# Tuning a minibinder against NIP7, side chain by side chain

A methionine sits on an exposed strand of the 60S ribosome subunit biogenesis protein NIP7 homolog, offering a partner both a greasy side chain and a backbone to pair with. This eukaryotic protein is our target, and the binder is a 67-residue miniprotein.

Target sequence: MRPLTEEETKKLFDKLAQYIGPNTAHLLQQKGTKSAGVAPFNNGKTTGNNGSNDDDDGDDGEEQNSQQTYVFRLHKNRIWYMPLRLAKLASCVAKSNLMGIGVLFAKVTHHGHVRLQVTALEYIAQYSLFKVWLKPSQEQKFLYGGHVTRAGLGRITEATPRHQKVAVFSMGDVPLGFGVAALGTLECRRCEMNSTVLFHEADVGEYLRNEARLT

Starting binder: MRPLPPETARRLALEAAKDPRVVLAIRVGGGRELRFPDNPFPQPRSPEARRAQLRSPRFLRFRRRLE

In silico complex, binder last:
Amino acid sequence: MRPLTEEETKKLFDKLAQYIGPNTAHLLQQKGTKSAGVAPFNNGKTTGNNGSNDDDDGDDGEEQNSQQTYVFRLHKNRIWYMPLRLAKLASCVAKSNLMGIGVLFAKVTHHGHVRLQVTALEYIAQYSLFKVWLKPSQEQKFLYGGHVTRAGLGRITEATPRHQKVAVFSMGDVPLGFGVAALGTLECRRCEMNSTVLFHEADVGEYLRNEARLT
Amino acid sequence: MRPLPPETARRLALEAAKDPRVVLAIRVGGGRELRFPDNPFPQPRSPEARRAQLRSPRFLRFRRRLE
């Protein structure tokens, strides 16, 4: 796997900025607290307490610094996001033996277009400028790749422009995916209940369907 | 192609496990693929099963990893 070129970086960040605007800067600086267990998933496991900074002793200051630095890497037409220390380890692995490492942010098409993947949803949802909340009646429709009508719209952020990229949530604030506001906030107030208000782009159900193995 | 040495695979897995948001997928001996963490969600057989899975405690823990 290799670093992104300047052009590739621009394409990725232009796509991300459609959802998160200036918050793209937060992706380059993850304040890696040594409390790795502070991450939500680690807390759920109680692994690594706060004292898991048992590195390999002879650790160079670099390894600790790389825990705080996150990078993007291209591998097999996919853009991966990971701590720098993992990227260094992965660079020592033959391409044929590495299917992937890190957080999958995007796929690159054969035309060179960057397509954000739902596996980046944590970051899109966290930093999203504009949001749509779905009523339970259309959550399944959205999670199956369907577009959402006004009847399924629970909430929408104020002043959402027409065709704005949005993060999509349940009424319980659970991130479901991301998409495009088919109508702006004011238009959603006026439209018929059968009018489309949200175009689907990605959903966590898609991720679950494509996870092939439990072994 | 040559499989990863077991020690290299182990080191990658240990370092990846320090960040629960990170996945690792590698090819190991015998042509097998090894994935960390394993996907905790079985493939649903119906839309109703998928909806129930998406509200399950196991999925809610996975969702928190996304946030």

All structures here are computed, and every effect on binding is a judgment drawn from the modelled interface, with nothing measured.

At the start, binder residues V23, A25 and R27 form backbone hydrogen bonds along the target's N97 to G102 stretch, which includes that methionine, M99. The binder's first helix lies against target L86 and L89. Each round alters the working design, meaning the best one so far.

## Round 1: D to P at position 19

Set D to P at position 19 against the working design, and the predicted advantage goes heavily to the working design. In a binder loop, D19 hydrogen-bonds to target Y70. With proline, the binder has no reliable placement. Proline removes the carboxylate and restricts the backbone, and either could contribute.

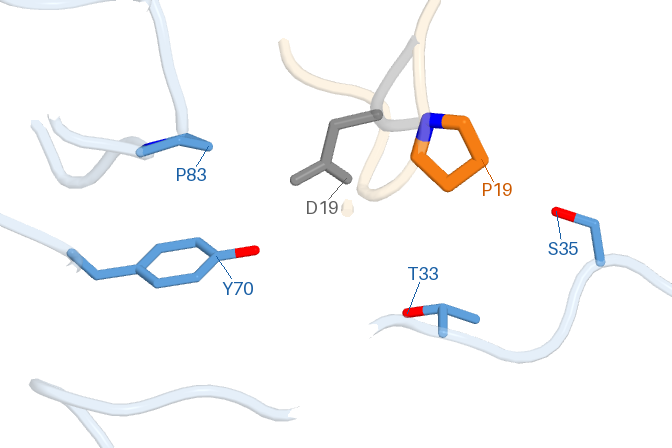
D to P at binder position 19 near target Y70 and P83, with the old side chain gray, the new one orange and target residues blue. The close-ups each come from a single predicted structure, whose polar contacts are dashed; the text follows the consensus of the predictions, so the two can differ.

## Round 2: V to I at position 22

The bottom line on V to I at position 22 is essentially unaffected predicted binding, so valine stays. This loop residue rests against target L86 and G102. Isoleucine keeps both and reaches P83 as the binder shifts, suggesting room for an extra carbon but little reward.

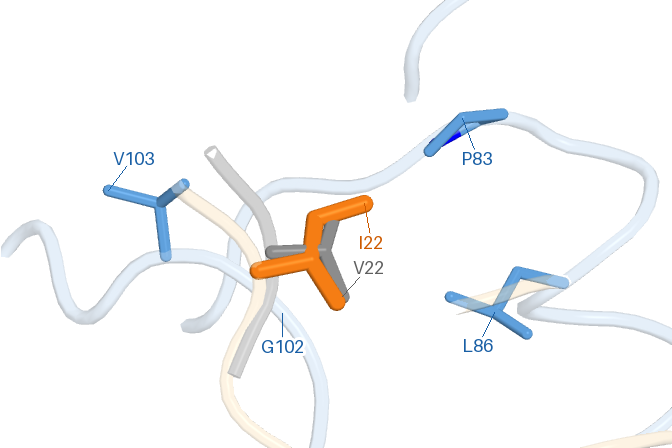
V to I at binder position 22, with target P83, L86 and G102.

## Round 3: L to W at position 12

Applied to the working design, L to W at position 12 is predicted to strongly disfavor binding. L12, on the first helix, meets target L89 in a hydrophobic contact. The tryptophan variant cannot be placed with confidence, perhaps because its double ring is too large to fit between the helices.

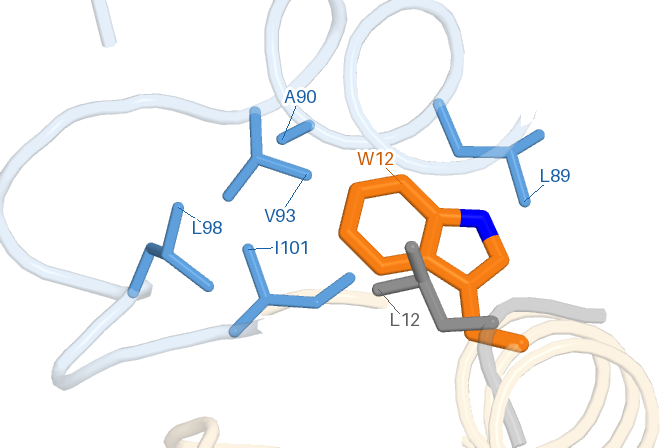
L to W at binder position 12, with target L89, V93 and I101.

## Round 4: N to F at position 39

Compared with the working design, N to F at position 39 computes as equivalent and is not kept. The loop asparagine touches target E211, whereas phenylalanine finds no lasting partner and the binder shifts. An acidic neighbor presumably offers the ring little.

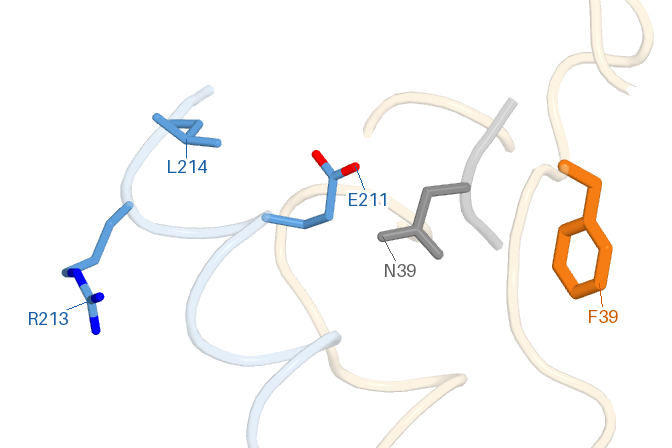
N to F at binder position 39, with target E211, R213 and L214.

## Round 5: P to L at position 44

Following P to L at position 44, the complex shows improved predicted binding, and the substitution is carried forward. The loop proline has no consistent target contact, but leucine settles against V204.

The binder also repositions, bringing its F41 onto target V118, T119 and V204. Binder K18 moves away from the similarly charged target R85, while binder F59 leaves target L208. Fuller coverage of a largely hydrophobic patch plausibly explains the gain.

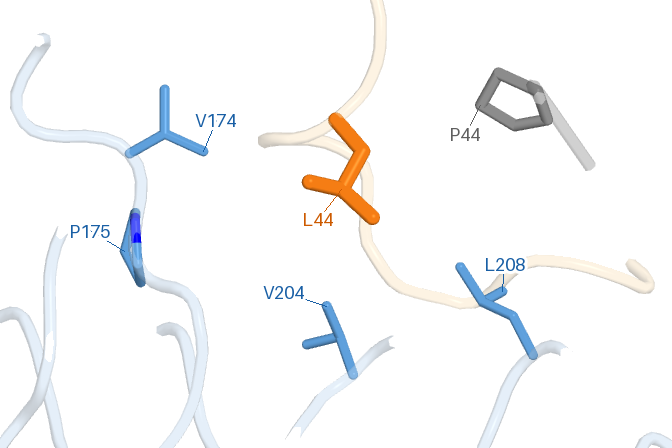
P to L at binder position 44 near target V204 and L208, with the old binder laid onto the new pose.

## Round 6: V to F at position 22

Between V to F at position 22 and the working design, the predicted advantage lies with the working design. The ring adds target P83 and V103 to valine's contacts, but binder D19 loses its bond to Y70 and binder R21 its salt bridge to E122. A residue bulkier than isoleucine may displace the surrounding loop.

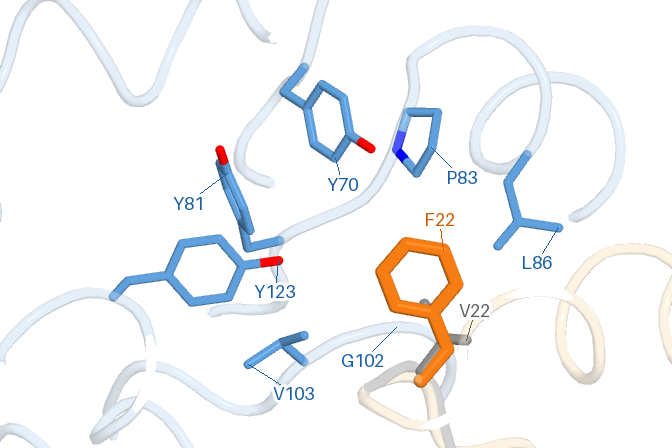
V to F at binder position 22, with target P83, L86, G102 and V103.

## Round 7: R to A at position 21 and G to A at position 29

The verdict on R to A at position 21 with G to A at position 29 is much better predicted binding, and both join the working design. R21 forms a salt bridge with target E122 and a hydrogen bond with Y123, while alanine only grazes G102, V103 and Y123. Position 29, also in a loop, has no regular target partner before or after.

Elsewhere, binder Q43 gains a hydrogen bond to the backbone of target P175. These contacts hardly explain so large a gain, and neither substitution can claim it alone.

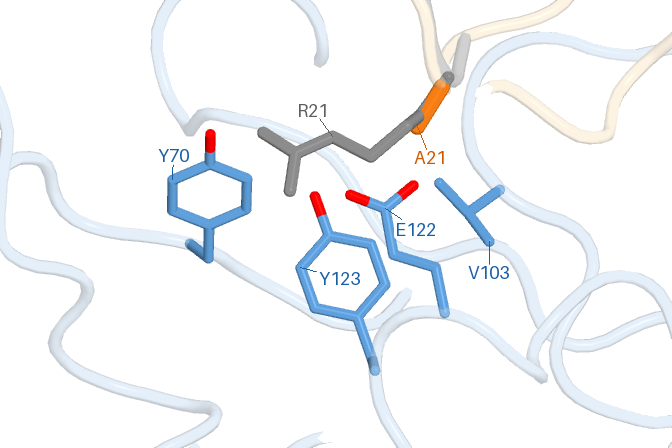
R to A at binder position 21, with target V103, E122 and Y123.

## Round 8: R to L at position 63

Introducing R to L at position 63 favors binding in the prediction, and it is kept. In the working design, this arginine on the third helix has no persistent target contact, and neither does its replacement. The contacts leave the improvement unexplained.

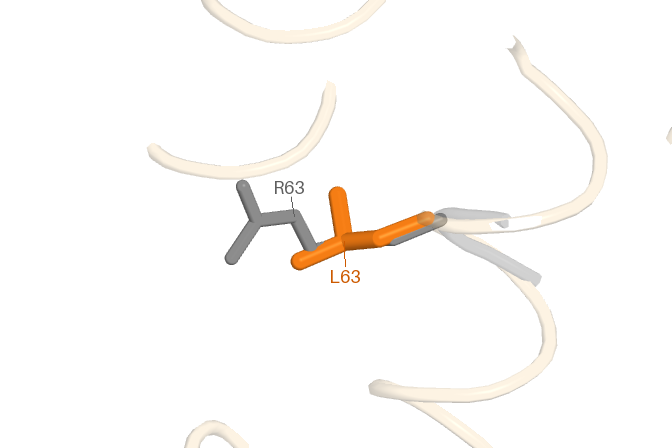
R to L at binder position 63, with no target residue close enough to draw.

## Round 9: A to E at position 21

With the working design as reference, A to E at position 21 is predicted to be about equal, so alanine remains. Where alanine only brushes the surface, glutamate hydrogen-bonds to target Y70 and Y123 and leans on V103. Binder D19 meanwhile trades Y70 for a salt bridge with target R85, and binder A16 leaves L86. The gains and losses may cancel.

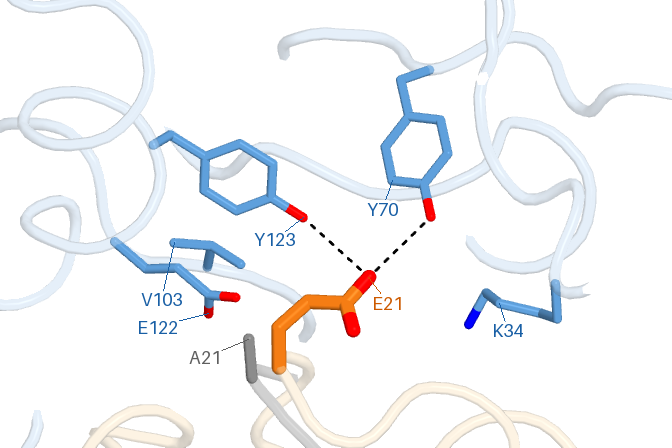
A to E at binder position 21, with target Y70, V103 and Y123.

## Round 10: L to E at position 12

After L to E at position 12, modelled binding is severely impaired. Leucine's contact with target L89 gives way to a complex with no dependable arrangement. Burying a charge is costly, and together with the tryptophan result, this suggests a spot suited to a medium-sized hydrophobic side chain.

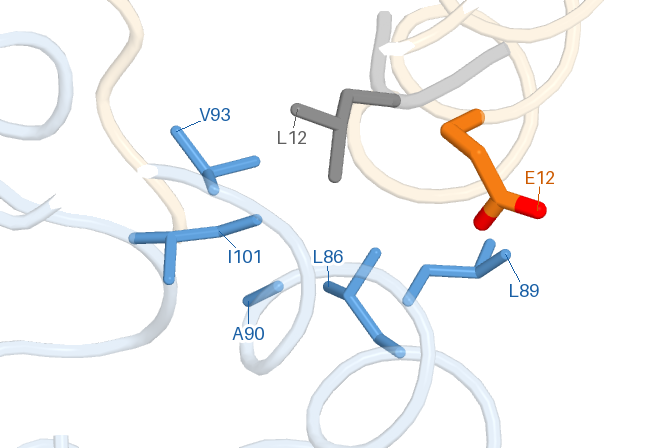
L to E at binder position 12 near target L89, V93 and I101, with the variant laid onto the earlier design's pose.

## Round 11: D to L at position 19 and R to A at position 27

Against D to L at position 19 plus R to A at position 27, the working design holds a large predicted advantage. L19 touches target P83 but cannot make aspartate's hydrogen bond to Y70. On the binder's strand, A27 preserves the backbone bond to target N97 and adds contact with M99.

Binder A16, A25 and P40 also lose packing contacts. Round 1 casts suspicion on position 19, though the two substitutions are not separated here.

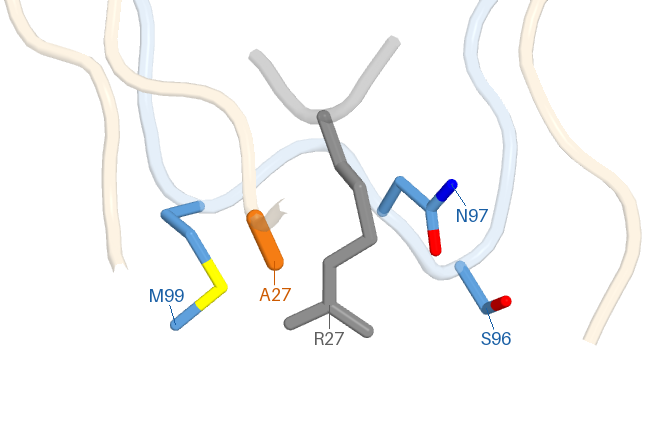
R to A at binder position 27, with target S96, N97 and M99.

## Round 12: A to I at position 16

The upshot of A to I at position 16 is far poorer predicted binding. This first-helix alanine sits against target L86, and isoleucine reaches I101 as well. Although other contacts appear, binder R2 and L4 let go of target N97, and binder D19 loses Y70. The branched side chain may wedge the helix out of its preferred position.

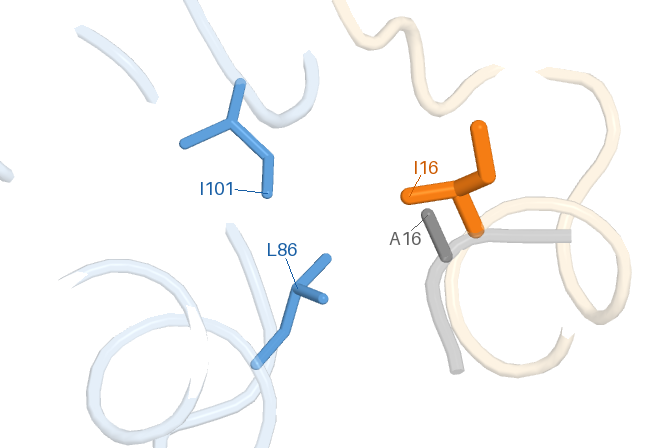
A to I at binder position 16, with target L86 and I101.

## Round 13: P to R at position 47

In the working design, P to R at position 47 is expected to be neutral for binding, and proline stays. Neither residue holds a target contact from this spot on the second helix, which fits the tie.

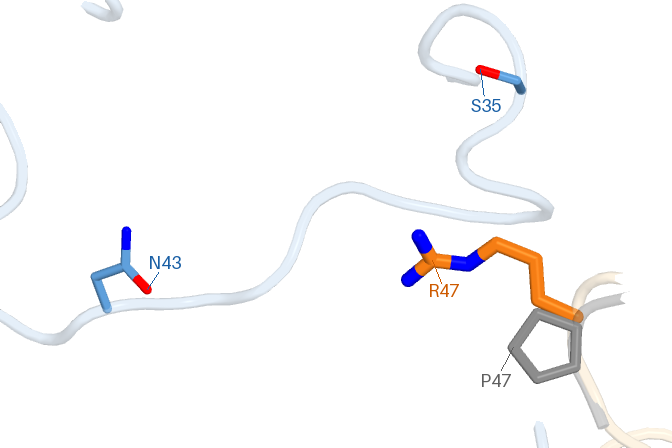
P to R at binder position 47, with target S35 and N43.

## Round 14: M to L at position 1 and V to R at position 22

Relative to the working design, M to L at position 1 with V to R at position 22 computes as far worse. At the binder's tip, methionine's contact with target S96 becomes a faint touch on N97. R22 keeps G102, adds P83 and hydrogen-bonds to Y70, while binder D19 loses Y70 and ends up near the like-charged target E122. Crowding at position 22 would echo the phenylalanine result, but position 1 may share the blame.

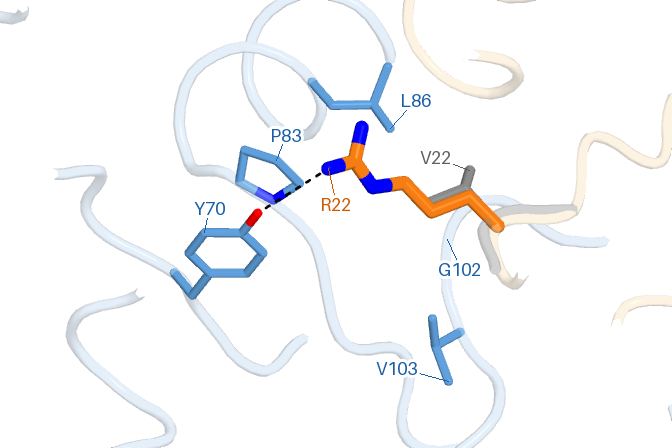
V to R at binder position 22, with target Y70, P83 and G102.

## Round 15: A to E at position 25 and F to N at position 41

With A to E at position 25 and F to N at position 41, the complex shows weaker predicted binding. E25 retains alanine's backbone bonds to target M99 and G100. N41, however, gives up the ring's whole patch of V118, T119, V204, Y207 and L208, and the binder shifts. Lost hydrophobic packing seems the likelier cause, although neither change is tested alone.

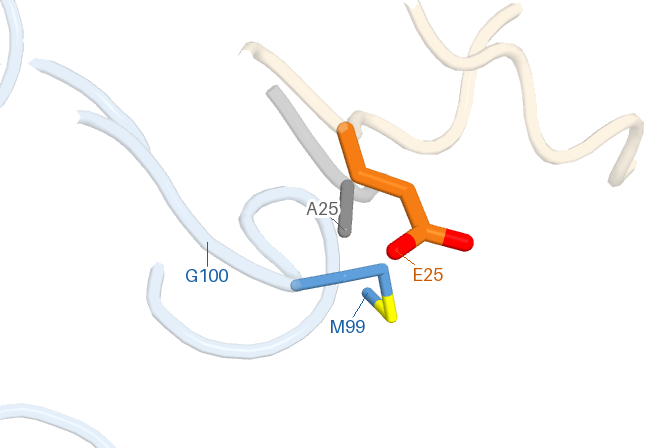
A to E at binder position 25, with target M99 and G100.

## Round 16: E to N at position 15 and I to M at position 26

Weigh E to N at position 15 plus I to M at position 26 against the working design, and the prediction favors the working design. On the first helix, N15 still touches target L89 but replaces the salt bridge to R85 with a hydrogen bond. On the strand, M26 presses on N97 and L98, which isoleucine only skims, while binder A25 loses its packing against M99. Either the missing charge pair or the altered strand could be responsible.

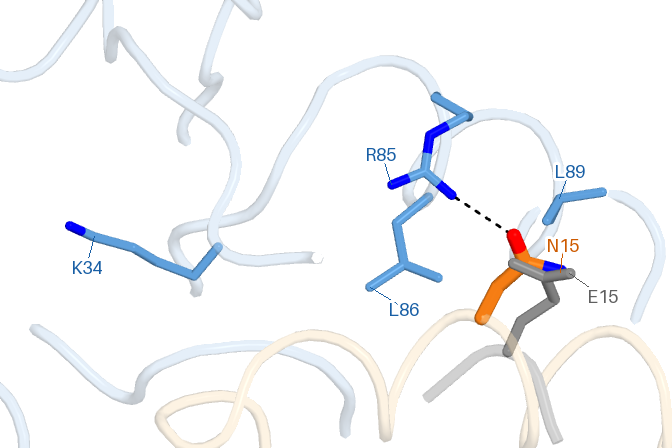
E to N at binder position 15, with target R85, L86 and L89.

## The resulting design

The best design overall comes from round 8, and its predicted binding is far better than the start's, with a confidently modelled interface. It carries R to A at position 21, G to A at position 29, P to L at position 44 and R to L at position 63.

Final binder: MRPLPPETARRLALEAAKDPAVVLAIRVAGGRELRFPDNPFPQLRSPEARRAQLRSPRFLRFLRRLE

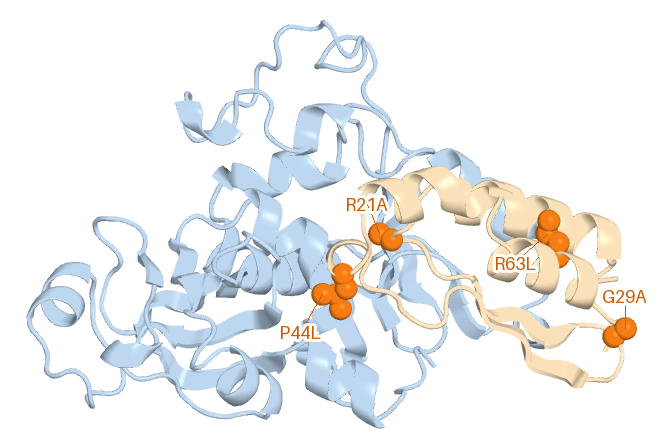
The whole final complex, with the target pale blue, the binder pale orange and side chains that differ from the start as orange spheres.

## What this target wants

The predictions favor a binder that pairs its backbone at positions 23, 25 and 27 with the target's N97 to G102 stretch and adds hydrophobic contacts around it. These include an aromatic F41 and an aliphatic L44 on the patch around target V204. On the first helix, the favored set is a medium-sized L12 against target L89, a small A16 against L86, and probably an acidic residue at position 15 facing R85.

In the loop after that helix, the predictions favor aspartate at position 19, although its bond to target Y70 can be traded without penalty when other polar contacts form. Position 22 suits valine or isoleucine, and position 21 accepts alanine or glutamate. A29 and L63 belong to the best design without a clear interface role.

The changes to avoid are tryptophan or glutamate at position 12, proline at 19, extra bulk at 16, large side chains at 22 and probably a small polar residue at 41. In these models, a side chain that touches more of the target can still weaken predicted binding when its neighbors lose their hold.